The starting design was a nanobody modelled against a GIY-YIG nuclease family protein from Pseudomonadota.

Target sequence: MTDWQQPWFVYLLECTSGRIYTGVTPVVDRRITQHVKGRGALFTKINRPTRLLAAKPFASQHEAMKIEKQVKKAGAVEKRTLAAIWASQHPLSPDAQALFNS

Starting nanobody: QLQLVESGGGLVQPGGSLRLSCEASGSISGIRYMAWYRQAPGKQRELVAWISISGSTLYADSVKGRFTISRDNAKNTVYLQMNSLRPEDTAIYYCAARRWIGLRDYYHWGKGTPVTVSS

Predicted structure:
Amino acid sequence: MTDWQQPWFVYLLECTSGRIYTGVTPVVDRRITQHVKGRGALFTKINRPTRLLAAKPFASQHEAMKIEKQVKKAGAVEKRTLAAIWASQHPLSPDAQALFNS
Amino acid sequence: QLQLVESGGGLVQPGGSLRLSCEASGSISGIRYMAWYRQAPGKQRELVAWISISGSTLYADSVKGRFTISRDNAKNTVYLQMNSLRPEDTAIYYCAARRWIGLRDYYHWGKGTPVTVSS
Repeated sequence: MTDWQQPWFVYLLECTSGRIYTGVTPVVDRRITQHVKGRGALFTKINRPTRLLAAKPFASQHEAMKIEKQVKKAGAVEKRTLAAIWASQHPLSPDAQALFNS
Repeated sequence: QLQLVESGGGLVQPGGSLRLSCEASGSISGIRYMAWYRQAPGKQRELVAWISISGSTLYADSVKGRFTISRDNAKNTVYLQMNSLRPEDTAIYYCAARRWIGLRDYYHWGKGTPVTVSS
């Protein structure tokens, strides 16, 4: 157990099927790399991820997991609207987007 | 090796202001974010403010509206502007940076700079 708290991200990936994967991670770039290499979730093994739509930081894993749960219940249109809002507030790193093209 | 050096701590009266600085030097490539943490005696180290390489920020609820994190990319320096200070802000403030290189995930910490808010 560490004696400090690290931020966790709720992130949304667009996949080749047009479907959206929602996840949580403390390290966005590493998690994207796992998904792209087919070592992520079953969903993204079947539905290959093509880009990062958004990643929003939260102060704790517990908070991020709570938000992830809410986002997963949303329909595709609502997820894309939320992703646009989050991306405007939390600009995405060009390095993270580049992981999908290598 | 990445090194983080804090400055700007001290003694201040309630309602006062301080500006903390943290300069990163050495192996600065791969930094994903920088942050300020604080630790009061007998308490766990807590996140105060966080800033990503793309400029995204996050604040602890206890400091929102009073503290502002910013960075100067040209100087590899992050700042914490602390306004309307309260006695409960008394702590050692630590600069932190997170680097990711390959599969390895590194946290780097400064030595800390003490802040005392007292009459």

The binder's framework residues Y37, R45 and W109 gathered around target W4. Its CDR2 lay across target P7, the strand residues F9, P57 and F58, and the loop bearing H90 and P91. CDR1 formed salt bridges to target D29 and D95, while CDR3 reached target Q6 and the stretch from P26 to R30.

Both chains are numbered sequentially, without an antibody scheme; mutated residues belong to the binder and their contact partners to the target. Every structure and every effect on binding described here was computed, not measured.

The first variant, S56H+R98S, changed a CDR2 serine hydrogen-bonded to H90 and a CDR3 arginine bonded to Q6 and the P26 backbone. It was predicted to bind much more weakly. No reliable pose emerged, and either crowding by histidine or loss of the arginine's bonds could have been responsible.

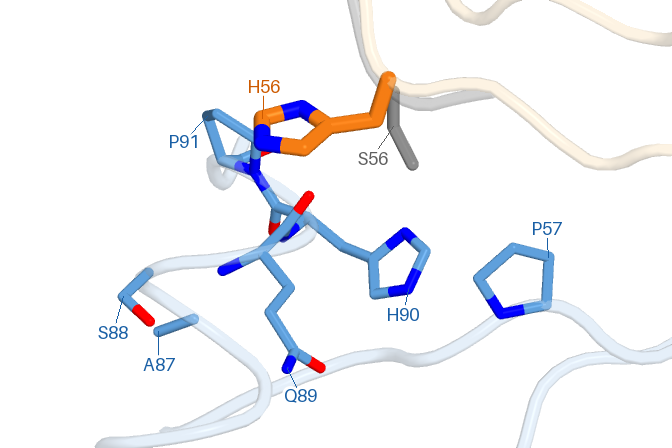
S56H overlaid on the earlier pose near target H90 and P91, with the old side chain gray, the new one orange and target residues blue. These views use one predicted model apiece and draw its polar contacts as dashes; the text goes by what most predictions agree on, which may be fewer bonds.

Y33R+W100F replaced a CDR1 tyrosine that grazed Q6 and P7 and a CDR3 tryptophan resting against V27, D29 and R30. Predicted affinity decreased relative to the start, and the binder could not be placed with confidence. The added charge or the smaller ring may have fitted poorly.

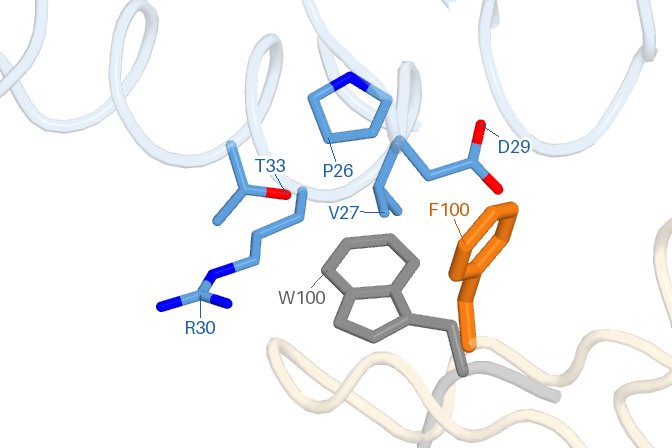
W100F overlaid on the earlier pose beside target V27, D29 and R30.

T57I+W100Y altered the same tryptophan along with a CDR2 threonine at the fringe of H90. This variant was expected to be a stronger binder and became the best design so far. I57 still only brushed H90, and Y100 packed against V27 alone, so the contacts did not explain the gain.

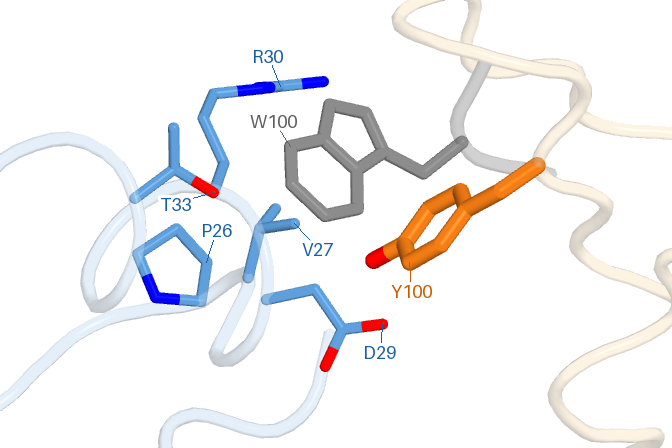
W100Y beside target V27, D29 and R30.

On that background, L58V+Y107F shortened a CDR2 leucine lying over P7, P57 and F58 and removed the hydroxyl from a CDR3 tyrosine that touched W4 and hydrogen-bonded to Q6. By the model, the variant was far less likely to bind. Its pose was uncertain, but valine's shorter reach and the missing hydroxyl were both plausible costs.

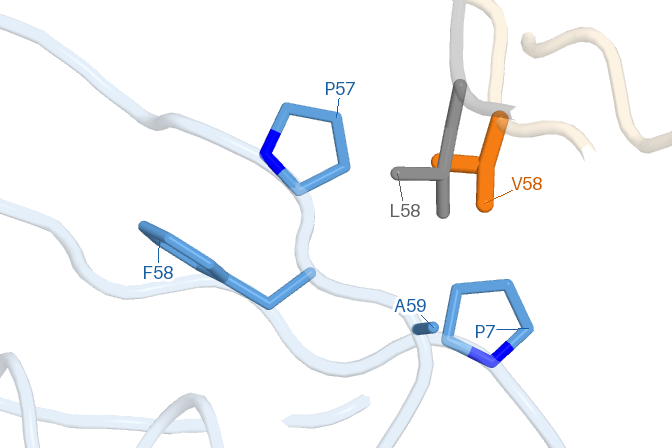
L58V near target P7, P57 and F58.

Y107W alone exchanged that tyrosine, next to W4 and Q6, for a larger aromatic residue. Predicted affinity increased, and the mutation was kept. W107 lacked the hydrogen bond but spread across W4, Q6 and P7, suggesting that broad packing was worth more here. Elsewhere, binder Y33 gained contact with F9 and binder R98 bonded to the P26 backbone.

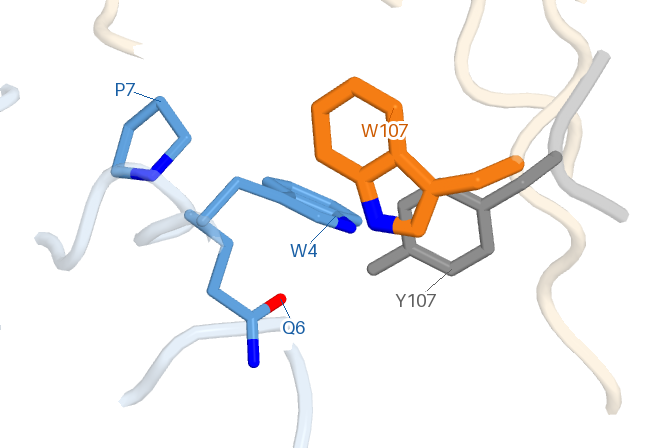
Y107W among target W4, Q6 and P7.

I57T+I101L+W107Y restored the threonine near H90, gave up the tryptophan on W4, Q6 and P7, and changed a CDR3 isoleucine with no steady partner. It was expected to be a much weaker binder than the best design so far and yielded no dependable pose. Undoing Y107W probably contributed, though the other mutations may also have mattered.

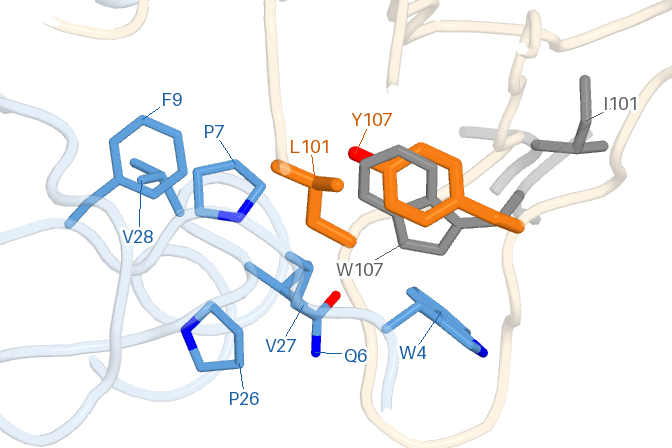
W107Y and I101L, with target W4, Q6, P7 and V27.

R98M+L103G removed two CDR3 side chains: the arginine bonded to Q6 and the P26 backbone, and a leucine leaning on T33. The variant was predicted to bind more tightly, and both mutations were carried forward. M98 settled against V27, G103 skimmed R30, and binder Y100 now packed against R30 too. Nonpolar contact with the valine, or a more flexible loop, may have outweighed the lost hydrogen bonds.

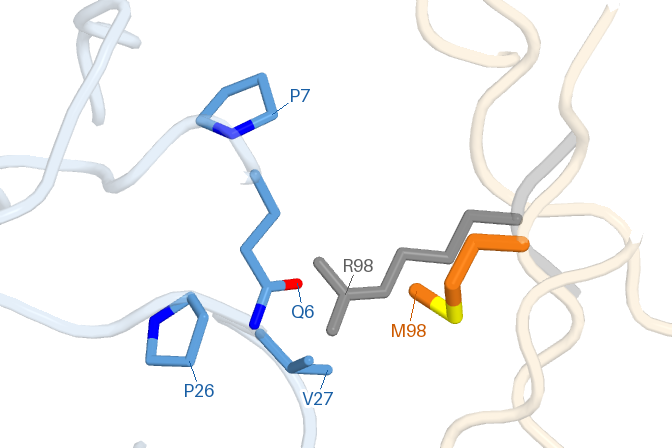
R98M near target Q6, P26 and V27.

R32K+M98N+G102R changed the CDR1 arginine paired with D29, the methionine on V27 and a CDR3 glycine without lasting contacts. The model rated it more likely to bind, making it the best design so far. K32 preserved the salt bridge, while neither N98 nor R102 steadily engaged the target. The benefit may have been indirect, since binder Y100 gained a hydrogen bond to the R30 backbone and binder W107 regained contact with P7.

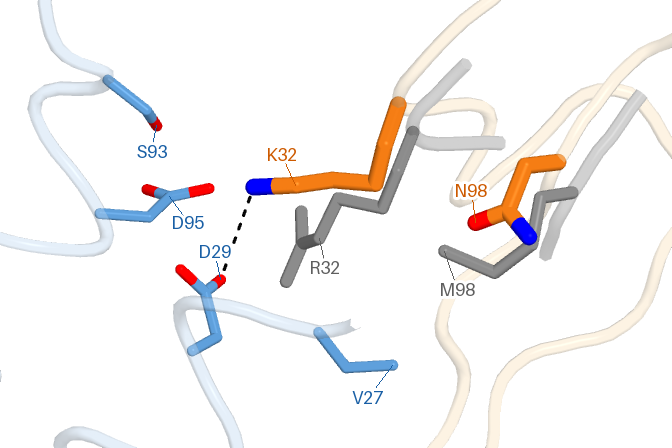
R32K and M98N, with target V27, D29 and D95.

K32E+I57T reversed the charge facing D29 and replaced the isoleucine that brushed H90. Predicted affinity decreased sharply, and no convincing pose was found. Repulsion between the glutamate and target D29 and D95 was a likely cause, although I57T had also appeared in an earlier large loss.

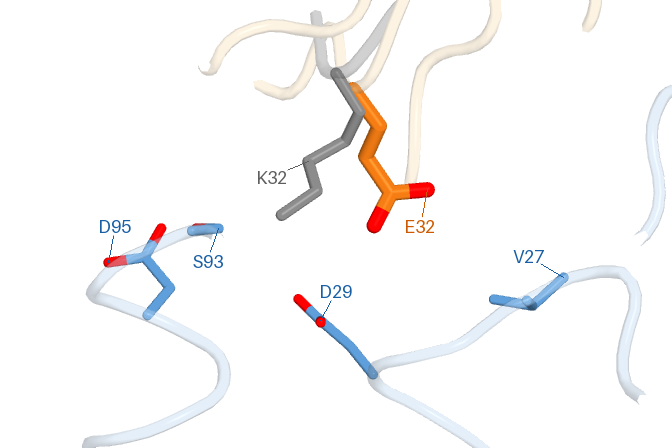
K32E overlaid on the earlier pose near target D29 and D95.

S54P+N98M replaced a CDR2 serine touching P91 and the disengaged asparagine in CDR3. This pair was predicted to bind more tightly and was retained. P54 lay along P91, L92 and P94, and M98 returned to V27. Binder Y33 also gained packing against V27 and a hydrogen bond to the V28 backbone. Proline's rigid, nonpolar ring plausibly suited this proline-rich stretch, but its contribution was not isolated.

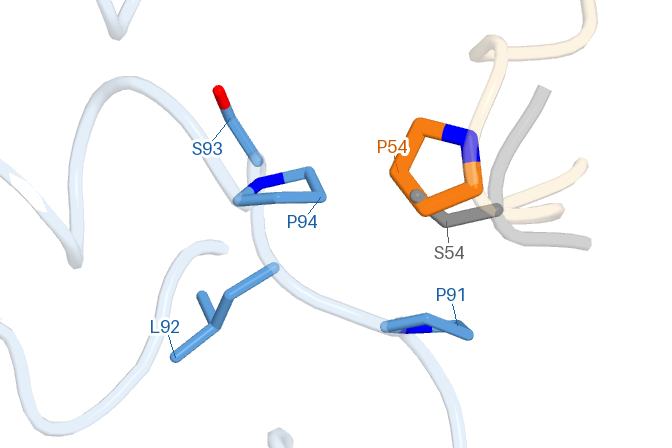
S54P alongside target P91, L92 and P94.

Y33F+M98E took the hydroxyl from the tyrosine that now met F9, V27 and the V28 backbone, and put an acid in place of the methionine on V27. The result was expected to be a far weaker binder. Without a trustworthy pose, the causes could only be inferred: a lost hydrogen bond, a charge against a nonpolar surface, or both.

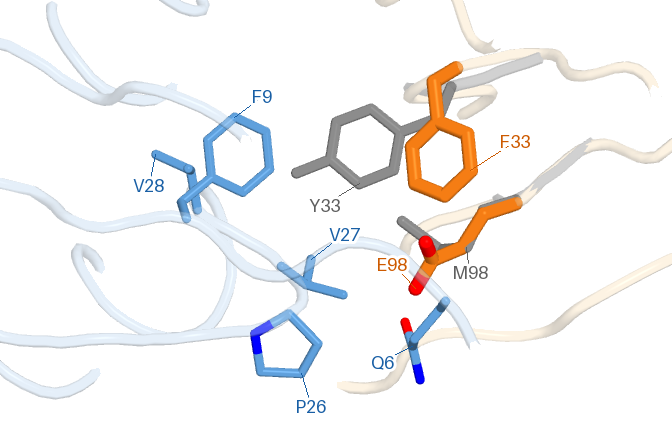
Y33F and M98E overlaid on the earlier pose near target F9, V27 and V28.

W50S+P54V+S56H changed three CDR2 residues: the tryptophan covering P7, F9 and P57, the proline on P91, L92 and P94, and the serine bonded to H90. By the model, binding became much less likely, and the arrangement of the complex was unresolved. Serine could hardly have filled the tryptophan's space, although the other mutations may have shared the blame.

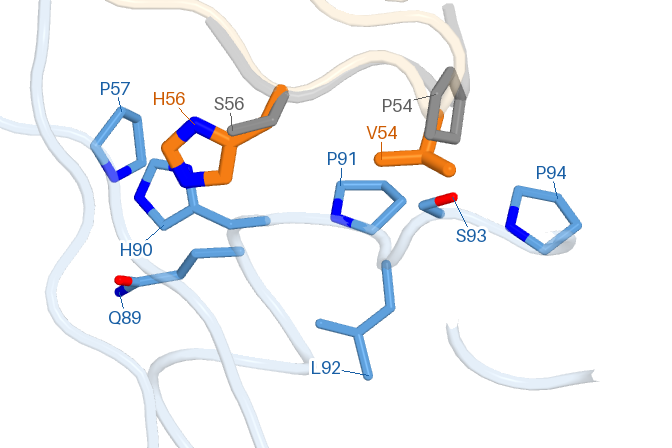
S56H and P54V overlaid on the earlier pose near target H90, P91 and P94.

S56Y+L58I enlarged the serine at H90 and moved the branch point of the leucine over P7, P57 and F58. Predicted affinity decreased greatly. Yet Y56 touched F9, P57, H90 and P91 and made backbone hydrogen bonds, while I58 added A59. Accommodating them may have shifted the binder, whose Y33 and R45 lost their bonds to the backbones of target V28 and D3.

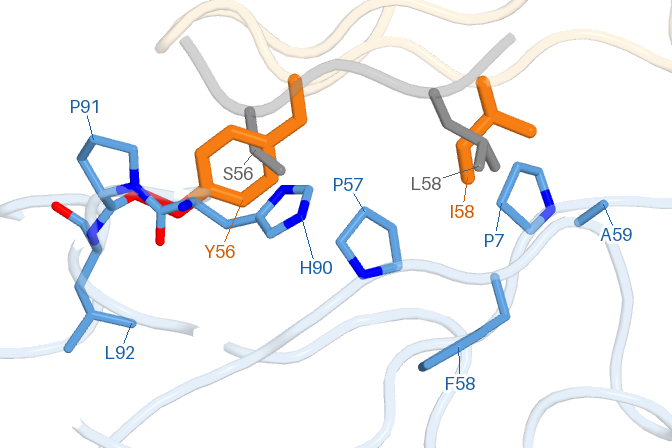
S56Y and L58I, with target P57, F58, H90 and P91.

Y100V alone replaced the CDR3 ring lying across V27, D29 and R30. It was predicted to bind far more weakly. V100 reached only V27, and binder D105 stopped packing against V27 and R30. A short, branched side chain apparently could not cover the start of this target helix or support the neighbouring contacts.

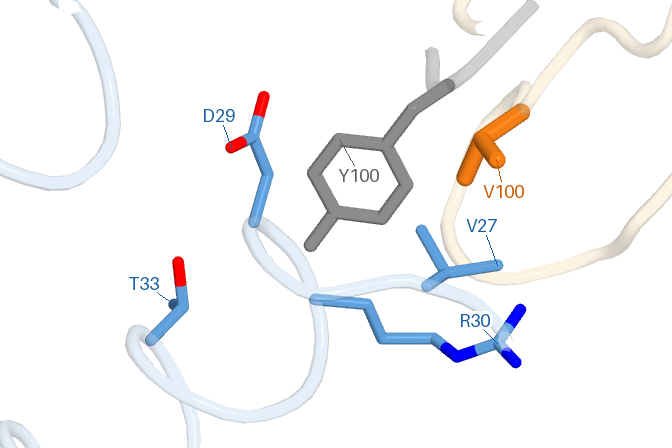
Y100V beside target V27, D29 and R30.

Y33W+P54T+S56N altered the tyrosine at F9, V27 and V28, the proline along P91, L92 and P94, and the serine at H90. The model made this variant much less likely to bind. W33 had no stable partner, and T54 retained only P91. T54 and N56 both hydrogen-bonded to the P91 backbone, which seemingly did not repay the lost packing.

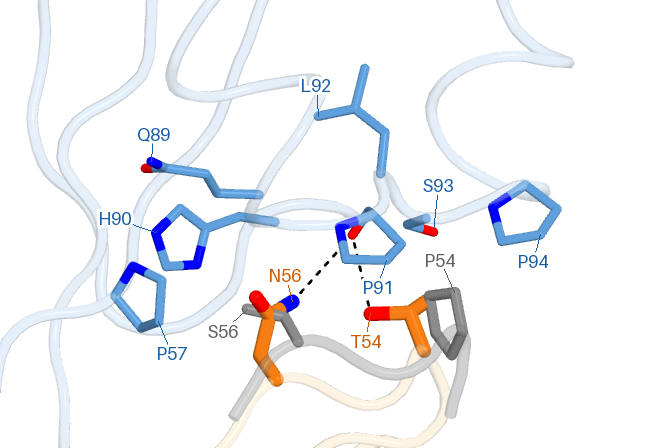
P54T and S56N near target P57, H90, P91 and P94.

W50M+S56T replaced the tryptophan over P7, F9 and P57 and added a methyl group to the serine bonded to H90. Predicted affinity decreased. M50 kept only P57, while T56 touched P57 and H90 and hydrogen-bonded to the P91 backbone instead. Binder Y33 also lost its hold on V27 and V28. Thinner coverage of the nonpolar patch probably played a part.

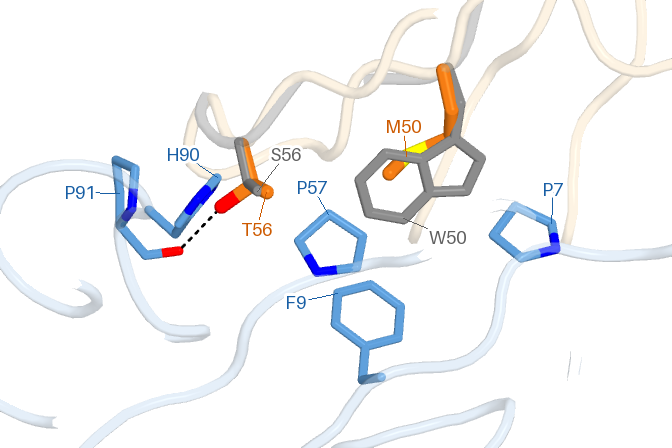
S56T and W50M, with target P7, F9, P57 and H90.

The best design overall was the one produced by S54P+N98M. It differed from the start by R32K+S54P+T57I+R98M+W100Y+G102R+L103G+Y107W, had a confidently modelled interface and was predicted to bind far more tightly.

Final nanobody: QLQLVESGGGLVQPGGSLRLSCEASGSISGIKYMAWYRQAPGKQRELVAWISIPGSILYADSVKGRFTISRDNAKNTVYLQMNSLRPEDTAIYYCAAMRYIRGRDYWHWGKGTPVTVSS

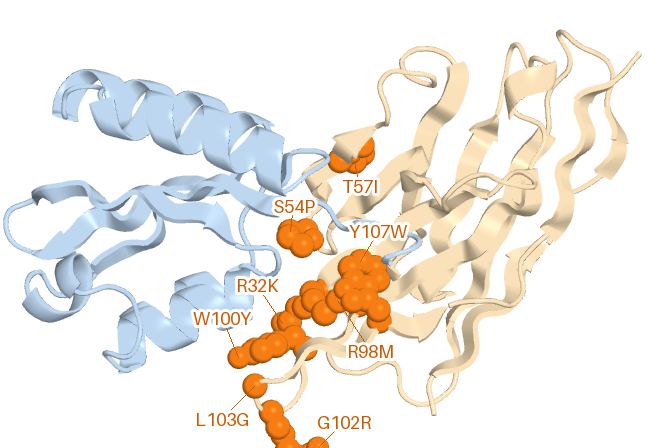
The final complex, with the target pale blue, the binder pale orange and side chains that differ from the start as orange spheres.

Taken together, the predictions favored a binder that surrounded target W4 with Y37, R45, W109 and a tryptophan at 107, and covered the patch around target P7 and P57 with W50 and L58. Around target V27 to R30, they favored binder tyrosines at 33 and 100, a positive charge at 32 facing D29 and D95, and D105 paired with R30. Binder position 98 accepted methionine or asparagine, proline at 54 suited the target's P91 to P94 stretch, and a small serine at 56 suited H90. Only the preferences at 100 and 107 rested on single mutations.

The predictions argued against acids at binder positions 32 and 98 and against giving up the aromatic rings at 50 and 100. Every variant that replaced binder Y33, S56 or L58 also fared worse, though always with other mutations present, and extra local contacts were no guarantee of a predicted gain when contacts elsewhere were lost.